# An antibody Fv against a Caballeronia sensor kinase

The starting design is an antibody Fv that sits across a helix and neighbouring loops of a PAS/PAC sensor hybrid histidine kinase from Caballeronia. Every structure and outcome here is computed, with nothing measured.

Target sequence: MKKILFVDDSRDTADALRDIASELGHVGAVAYNGASAVDAAASETFDVIFLDLMLPDADGVTVCLEIRKGRSKSARIVALTGSNELIDKSQQCIDEWVLKPLYMDQLERLLS

Starting design: VH: QVQLVQSGAEVKKPGASVKVSCKASGYNFKNSVMNWMRQAPGQGLEWMGWIIVFRGTTTYADKFQGRVTFTLDTSISTAYMELSRLRSDDTAVYYCARDVVYGGQLVIEYWGQGTLVTVSS VL: DVVMTQSPLSLPVTLGQPASISCRSSQSLLDSNGKNYLHWYLQKPGQSPQLLIYLGSNRASGVPDRFSGSGSGTDFTLKISRVEAEDVGVYYCMQDFEPPNTFGQGTKLEIK

Co-folded model of the target and the binder:
């Protein structure tokens, strides 16, 4: 069982991923922007954070840096991106890069 | 190459304030964390806090809470540390230092040259 | 606050001989993902500190392989296999597991 934070400005997307994580036996939380993601990650320790890079209030890489300075600094951070062109493997704050949409079998793999 | 260049030495009287600048070059200043440390003459290193540049989010060591302020001017890639109500035991070399990401973790690696602040009556 | 205790505080060494510096923390620096938030710095006379070892055992770029870090949890060691004249200075361990970041008292290495 893992504590998971899903960060996506699409409420429907974030909520669906949280619900799938619950069906897989995990505890899911959601944040719909960068500021609330940082606040959530500071309030409790997450094992995995799925982070949309395109957030309304912040660059996802900057959100990652803030998380790495807080209570959830040990979390595995998985970036969600809409295109391969946004993948920046030179940025080491992010542990793994995944193309959206995130399907159930990918979610199971990333949580195992 | 990463470089942090600090402002010059200062002499202050007790009760005054000092503001030390740290100009950064050679990296993306906005995607960084800046730390401040000090070292009293003949003594060890002491962490004062950090500022996360993008939002200006600060964390101060409790010892300095209420006396220290970290600020930024992102247009010139410069961080500032201001210490108020100076005492003689604030005499120290003050350092800015930047985190670098190693294995998904932020580690202090690049240090400025230091700024001597002397507080004497 | 996490207290960092170094020993010895003064370390006279014959040129070409090994040196060992101990650092003990008042609480574990090992996180849930197996990383030790312990770093070693060298401050040469008249210079700013320079990073030697990060996350317990990893050498920073440009650091000679005669330097090694070991240990986990609360007990850490920095070793120099063959001390050279340029190794003179004060060695600090530092933790960033939880704020405030704290340094050991320093170990002054000098050639006797």
């Amino acid at each position: 069982m893992k504590k998971i934070l899903f960060v996506d400005d699409s409420r429907d997307t974030a909520d669906a991923l949280r619900d799938i994580a619950s069906e897989l036996g995990h505890v899911g939380a959601v944040a719909y922007n960068g500021a609330s993601a940082v606040d959530a990650a500071a309030s409790e320790t997450f094992d995995v954070i799925f982070l949309d890079l395109m957030l309304p209030d912040a660059d996802g890489v900057t959100v990652c840096l803030e998380i790495r300075k807080g209570r959830s600094k040990s979390a595995r951070i998985v970036a969600l991106t809409g295109s391969n062109e946004l993948i920046d493997k030179s940025q080491q704050c992010i542990d793994e890069w995944v193309l959206k949409p995130l399907y159930m079998d990918q979610l199971e793999r990333l949580l195992s | 190459q990463v470089q942090l260049v600090q402002s010059g030495a200062e002499v202050k009287k007790p009760g005054a304030s000092v503001k030390v600048s740290c100009k950064a070059s050679g990296y993306n200043f906005k995607n960084s964390v800046m730390n401040w440390m000090r070292q009293a003459p003949g003594q060890g290193l002491e962490w004062m806090g950090w500022i996360i540049v993008f939002r200006g989010t600060t964390t101060y060591a409790d010892k300095f809470q209420g006396r220290v302020t970290f600020t930024l001017d992102t247009s010139i890639s410069t961080a500032y540390m201001e210490l108020s109500r100076l005492r003689s035991d604030d005499t120290a070399v003050y350092y800015c230092a930047r985190d670098v990401v190693y294995g998904g973790q932020l580690v202090i690696e690049y240090w400025g040259q230091g700024t001597l602040v002397t507080v004497s009556s | 606050d996490v207290v960092m205790t170094q020993s010895p505080l003064s370390l006279p060494v014959t040129l070409g001989q090994p040196a060992s510096i101990s650092c003990r923390s008042s609480q574990s620096l090992l996180d849930s993902n197996g990383k030790n938030y312990l770093h070693w710095y060298l401050q040469k006379p008249g210079q700013s500190p320079q990073l030697l070892i990060y996350l317990g055992s990893n050498r920073a770029s440009g650091v000679p392989d005669r330097f090694s870090g070991s240990g986990s949890g609360t007990d850490f060691t920095l070793k120099i296999s063959r001390v050279e004249a340029e190794d003179v200075g004060v060695y600090y361990c530092m933790q960033d597991f939880e704020p405030p970041n704290t340094f050991g008292q320093g170990t002054k290495l000098e050639i006797k």

Binder residues carry H: or L: for the heavy or light chain, numbered sequentially rather than by an antibody scheme. Unprefixed residues belong to the target.

The heavy chain covers the helix. H:F54 rests against A58 and T62, H:R55 forms a salt bridge with E66, and H:D99 forms another with K69, which also touches H:V33, H:W50 and H:L106. The light chain meets the following loop at K73 and S74. This design is the first reference, and each mutant is built on and compared with the best so far.

## H:F54G

Predicted affinity rises sharply with H:F54G, which becomes the reference. Without the ring, this CDR-H2 position nearly leaves the target, but H:R55 now lies against T62 and H:T57 hydrogen-bonds to E66. Glycine may let the loop settle so that its neighbours engage better.

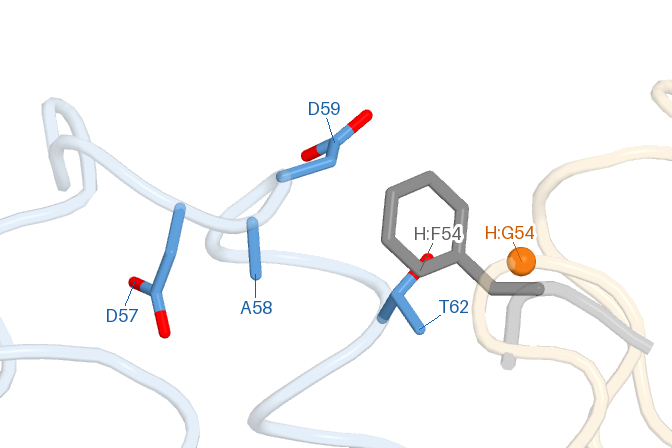
H:F54G beside D57, A58, D59 and T62, with the old side chain gray, the new one orange and target residues blue. Only one of the repeated predictions is pictured each time, with dashes for its possible hydrogen bonds; the description keeps to bonds found in a majority of the models.

## H:G104P and L:F97K

Together, H:G104P and L:F97K are expected to enhance affinity, and both are kept. In CDR-H3, proline preserves the backbone hydrogen bond to R68 and adds packing against R68, C93 and D95. L:K97 holds K73 through its backbone, as the phenylalanine does. The new packing is a plausible cause, though neither substitution is tested alone.

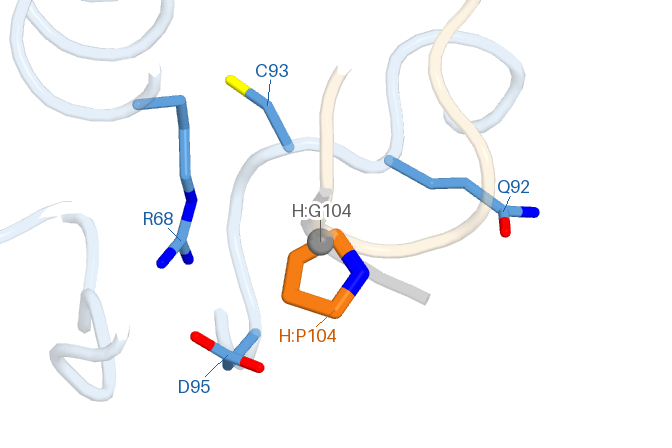
H:G104P with R68, Q92, C93 and D95.

## H:P104I and H:L106K

The mutant with H:P104I and H:L106K scores far below the reference and is dropped. Its placement on the target is too uncertain to read contacts from. In the reference, H:L106 lies against L65, R68 and K69, a hydrophobic and basic patch that probably suits lysine poorly.

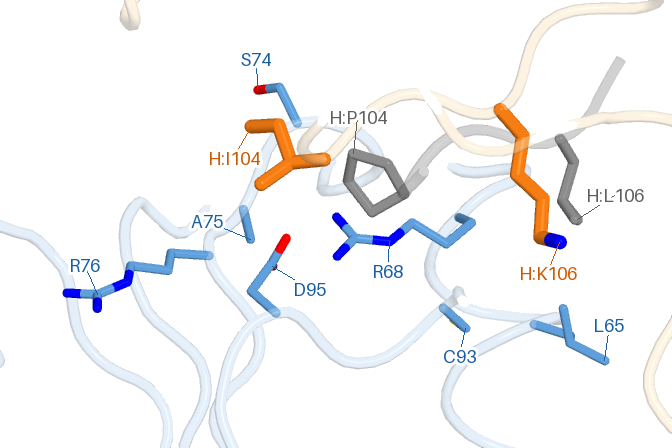
H:P104I and H:L106K, with target residues including L65, R68, C93 and D95.

## H:N35R and H:L106R

With H:N35R and H:L106R, predicted affinity falls steeply, so the reference stands. H:R35 brings positive charge near K69, which the asparagine only grazes. H:R106 trades the leucine's helix packing for a backbone hydrogen bond to Q92, and H:P104 loses R68. Repulsion and lost packing may both contribute.

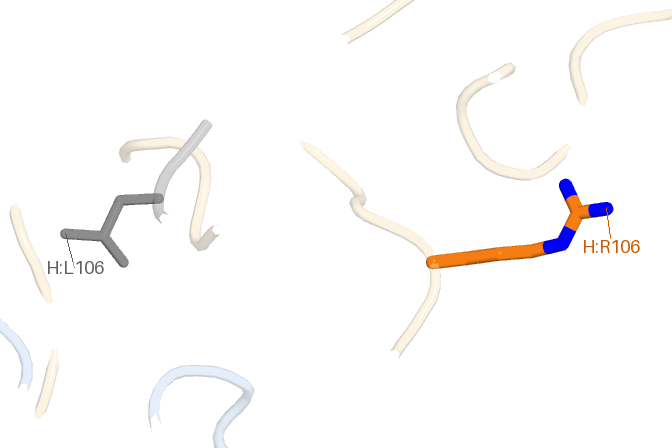
H:L106R, with the old binder laid onto the new pose and no target residue near enough to draw.

## H:G54W and H:P104N

Combining H:G54W with H:P104N leaves predicted affinity about level, and neither is kept. Tryptophan reaches G34, A58, T62 and V63 and hydrogen-bonds to E66, while H:R55 loses its packing on A58 and T62. Asparagine retains R68 and hydrogen-bonds to D95. Gains and losses may cancel, and bulk alone seems not to explain the earlier result at H:54.

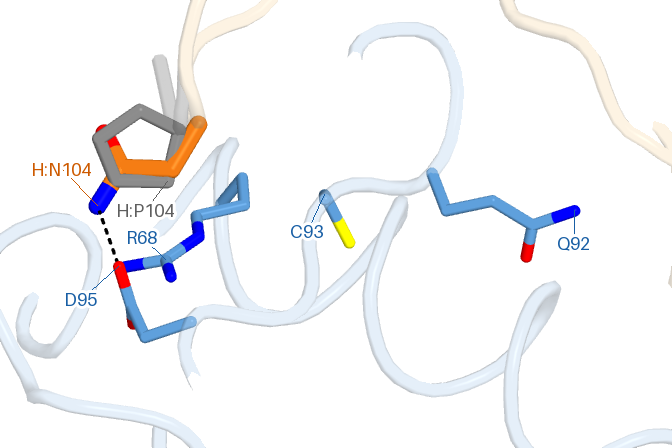
H:P104N with R68, Q92, C93 and D95.

## H:T57R and H:P104G

H:T57R with H:P104G is expected to hurt, and the reference stays. Arginine replaces a hydrogen bond to E66 with a salt bridge, while glycine gives up the proline's packing on R68, C93 and D95. Since H:R55 already pairs with E66, a second cation may add too little to compensate.

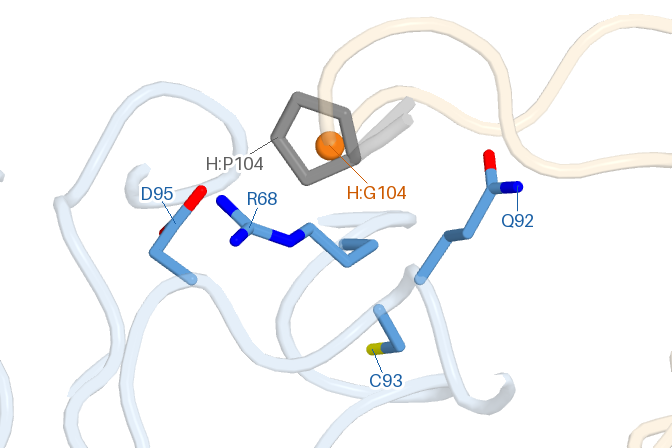
H:P104G with R68, Q92, C93 and D95.

## H:N31T and L:K97E

The pair H:N31T and L:K97E scores below the reference and is set aside. Threonine, like asparagine, only brushes the surface around V61 and T62. L:E97 gains a salt bridge to K73, but the backbone of L:D96 loses its hydrogen bond to that lysine. The added charge may disturb how K73 sits against CDR-L3.

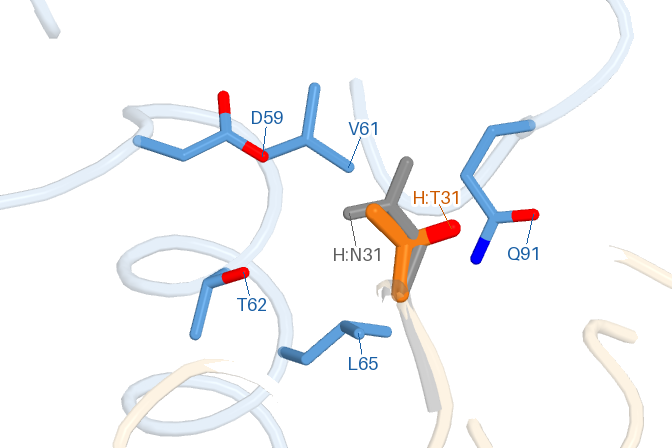
H:N31T near D59, V61, T62, L65 and Q91.

## H:W50E and H:G54L

H:W50E and H:G54L are expected to reduce affinity greatly, and neither carries forward. Glutamate keeps contact with K69 and adds a salt bridge, while leucine meets D59 and T62. These gains do not explain the result. Possibly, burying a carboxylate in place of a broad aromatic ring costs more than the bridge repays.

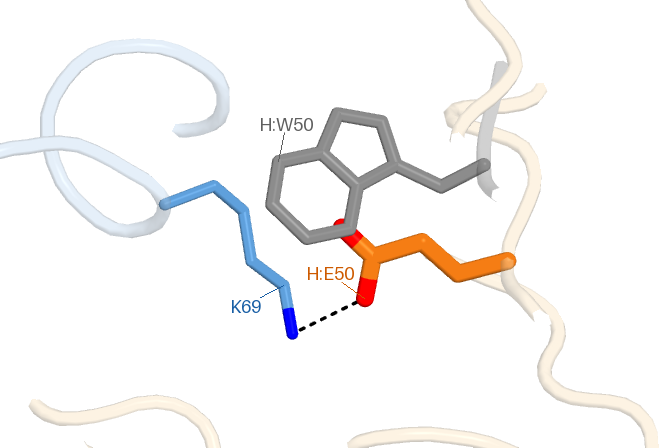
H:W50E beside K69.

## H:V101A and L:D31Y

H:V101A with L:D31Y is expected to help, and this mutant becomes the reference. Alanine keeps the valine's contacts with Q92 and C93. In CDR-L1, tyrosine exchanges a hydrogen bond to S74 for one to the R71 backbone and lies across both K73 and S74. That broader coverage may be the benefit, although H:N31 also gains contacts with V61 and T62, and the substitutions cannot be separated.

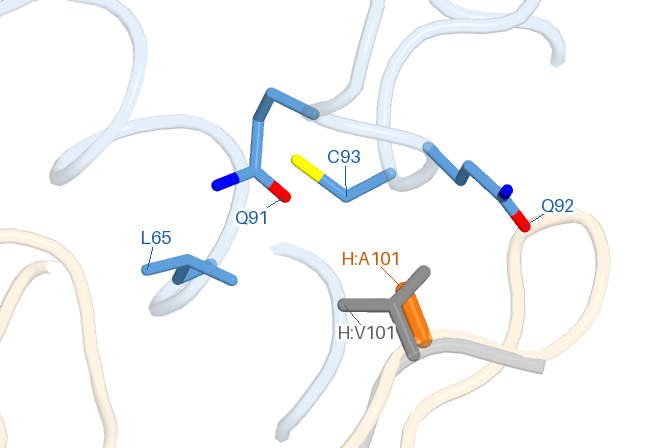
H:V101A with L65, Q91, Q92 and C93.

## H:W50Y and L:Y31W

With H:W50Y and L:Y31W, predicted affinity is essentially unchanged, as is the reference. H:Y50 still rests on K69, and L:W31 covers R71, K73 and S74, hydrogen-bonding to S74 instead of the R71 backbone. Both sites appear to tolerate another aromatic ring.

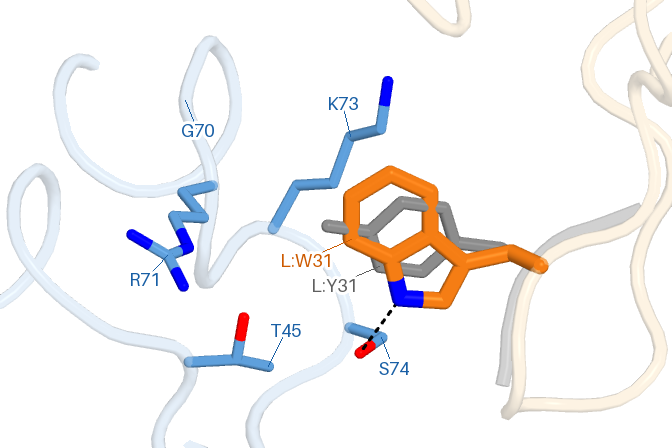
L:Y31W with T45, G70, R71, K73 and S74.

## L:Y37N

Predicted affinity falls with L:Y37N, so tyrosine stays. Asparagine hydrogen-bonds to K73 where the ring packs against it, and H:Q105 loses its bond to the K73 backbone. This single substitution suggests that supporting the lysine's long aliphatic stem is worth more here than a polar partner.

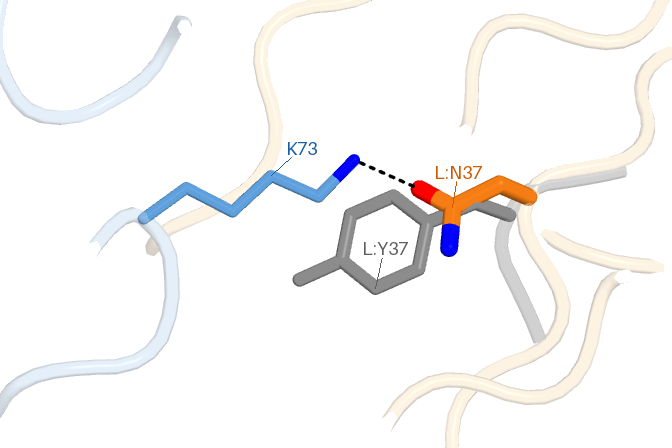
L:Y37N beside K73.

## H:N31D and H:I52L

Introducing H:N31D and H:I52L gives a mutant that scores far below the reference and is discarded. Aspartate loses the asparagine's packing on V61 and hydrogen bond to T62, and sits near the similarly charged D59. Leucine keeps the contact with E66 and adds L65. Repulsion is a reasonable suspect, though the leucine may share the cost.

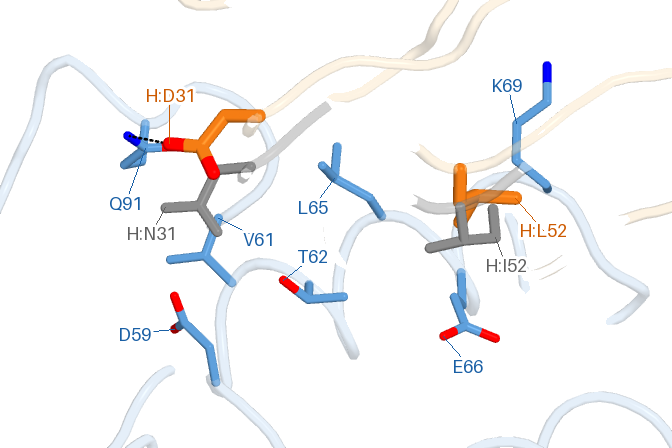
H:N31D and H:I52L, with target residues including D59, V61, T62, L65 and E66.

## H:G54P and H:D99E

H:G54P plus H:D99E is expected to hurt badly, and the reference holds. The direct contacts reveal little, since H:54 still skims T62 and H:99 still pairs with K69. Elsewhere, H:P104 loses packing on R68 and H:L106 on K69. The longer acid may shift CDR-H3, or proline may strain CDR-H2.

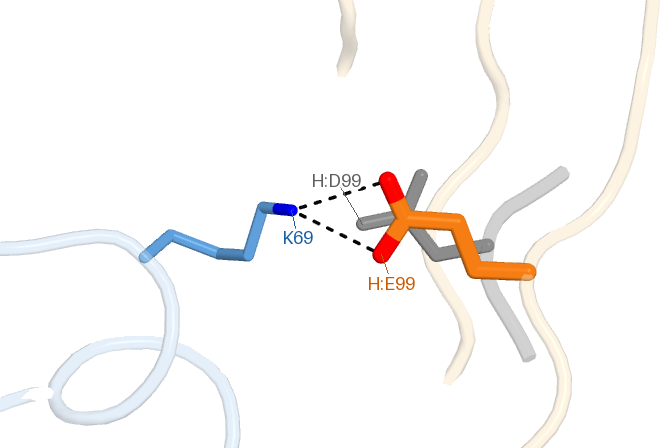
H:D99E beside K69.

## H:I52N and H:R55K

With H:I52N and H:R55K, predicted affinity falls a long way, and neither is retained. Asparagine replaces packing on E66 with hydrogen bonds to E66 and the T62 backbone. Lysine keeps the salt bridge but leaves A58, while H:N31 loses its hold on V61 and T62. The new polar bonds apparently do not offset these losses.

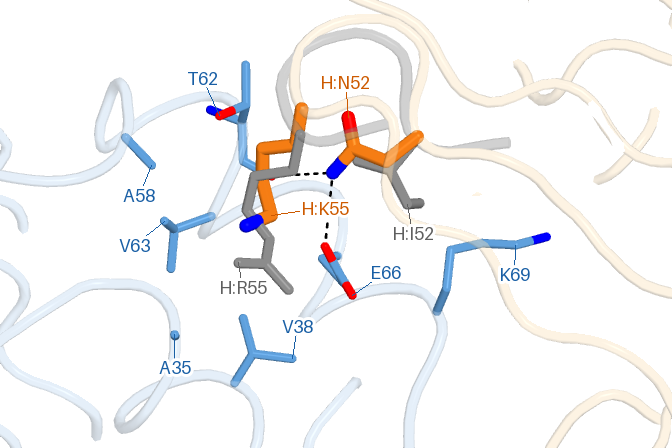
H:I52N and H:R55K, with target residues including A58, T62, V63 and E66.

## The final design and what the predictions favor

The best design carries H:F54G, H:V101A, H:G104P, L:D31Y and L:F97K. It scores far above the start, and its interface is confidently predicted.

Final design: VH: QVQLVQSGAEVKKPGASVKVSCKASGYNFKNSVMNWMRQAPGQGLEWMGWIIVGRGTTTYADKFQGRVTFTLDTSISTAYMELSRLRSDDTAVYYCARDVAYGPQLVIEYWGQGTLVTVSS VL: DVVMTQSPLSLPVTLGQPASISCRSSQSLLYSNGKNYLHWYLQKPGQSPQLLIYLGSNRASGVPDRFSGSGSGTDFTLKISRVEAEDVGVYYCMQDKEPPNTFGQGTKLEIK

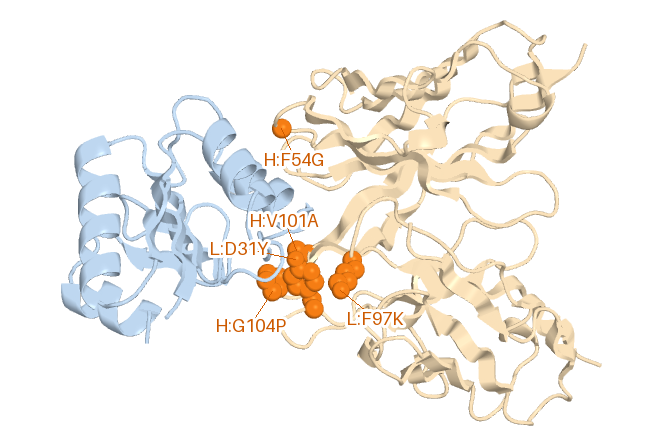
The final complex, with the target pale blue, the binder pale orange and side chains that differ from the start as orange spheres.

Along the helix, the predictions favor charge pairs supported by packing: H:R55 with H:I52 at E66, and H:D99 with an aromatic H:50 and hydrophobic H:L106 at K69. Glycine is much preferred to phenylalanine at H:54. Paired substitutions suggest, less firmly, a neutral amide at H:31 and proline at H:104. Around K73 and S74, the predictions favor aromatic rings at L:31 and L:37, with backbone hydrogen bonds from L:96 and L:97.

They argue against positive charge at H:35 or H:106, near K69, and negative charge at H:31, near D59, though each is tried only in a pair. They also discourage giving up packing merely to add a hydrogen bond or salt bridge.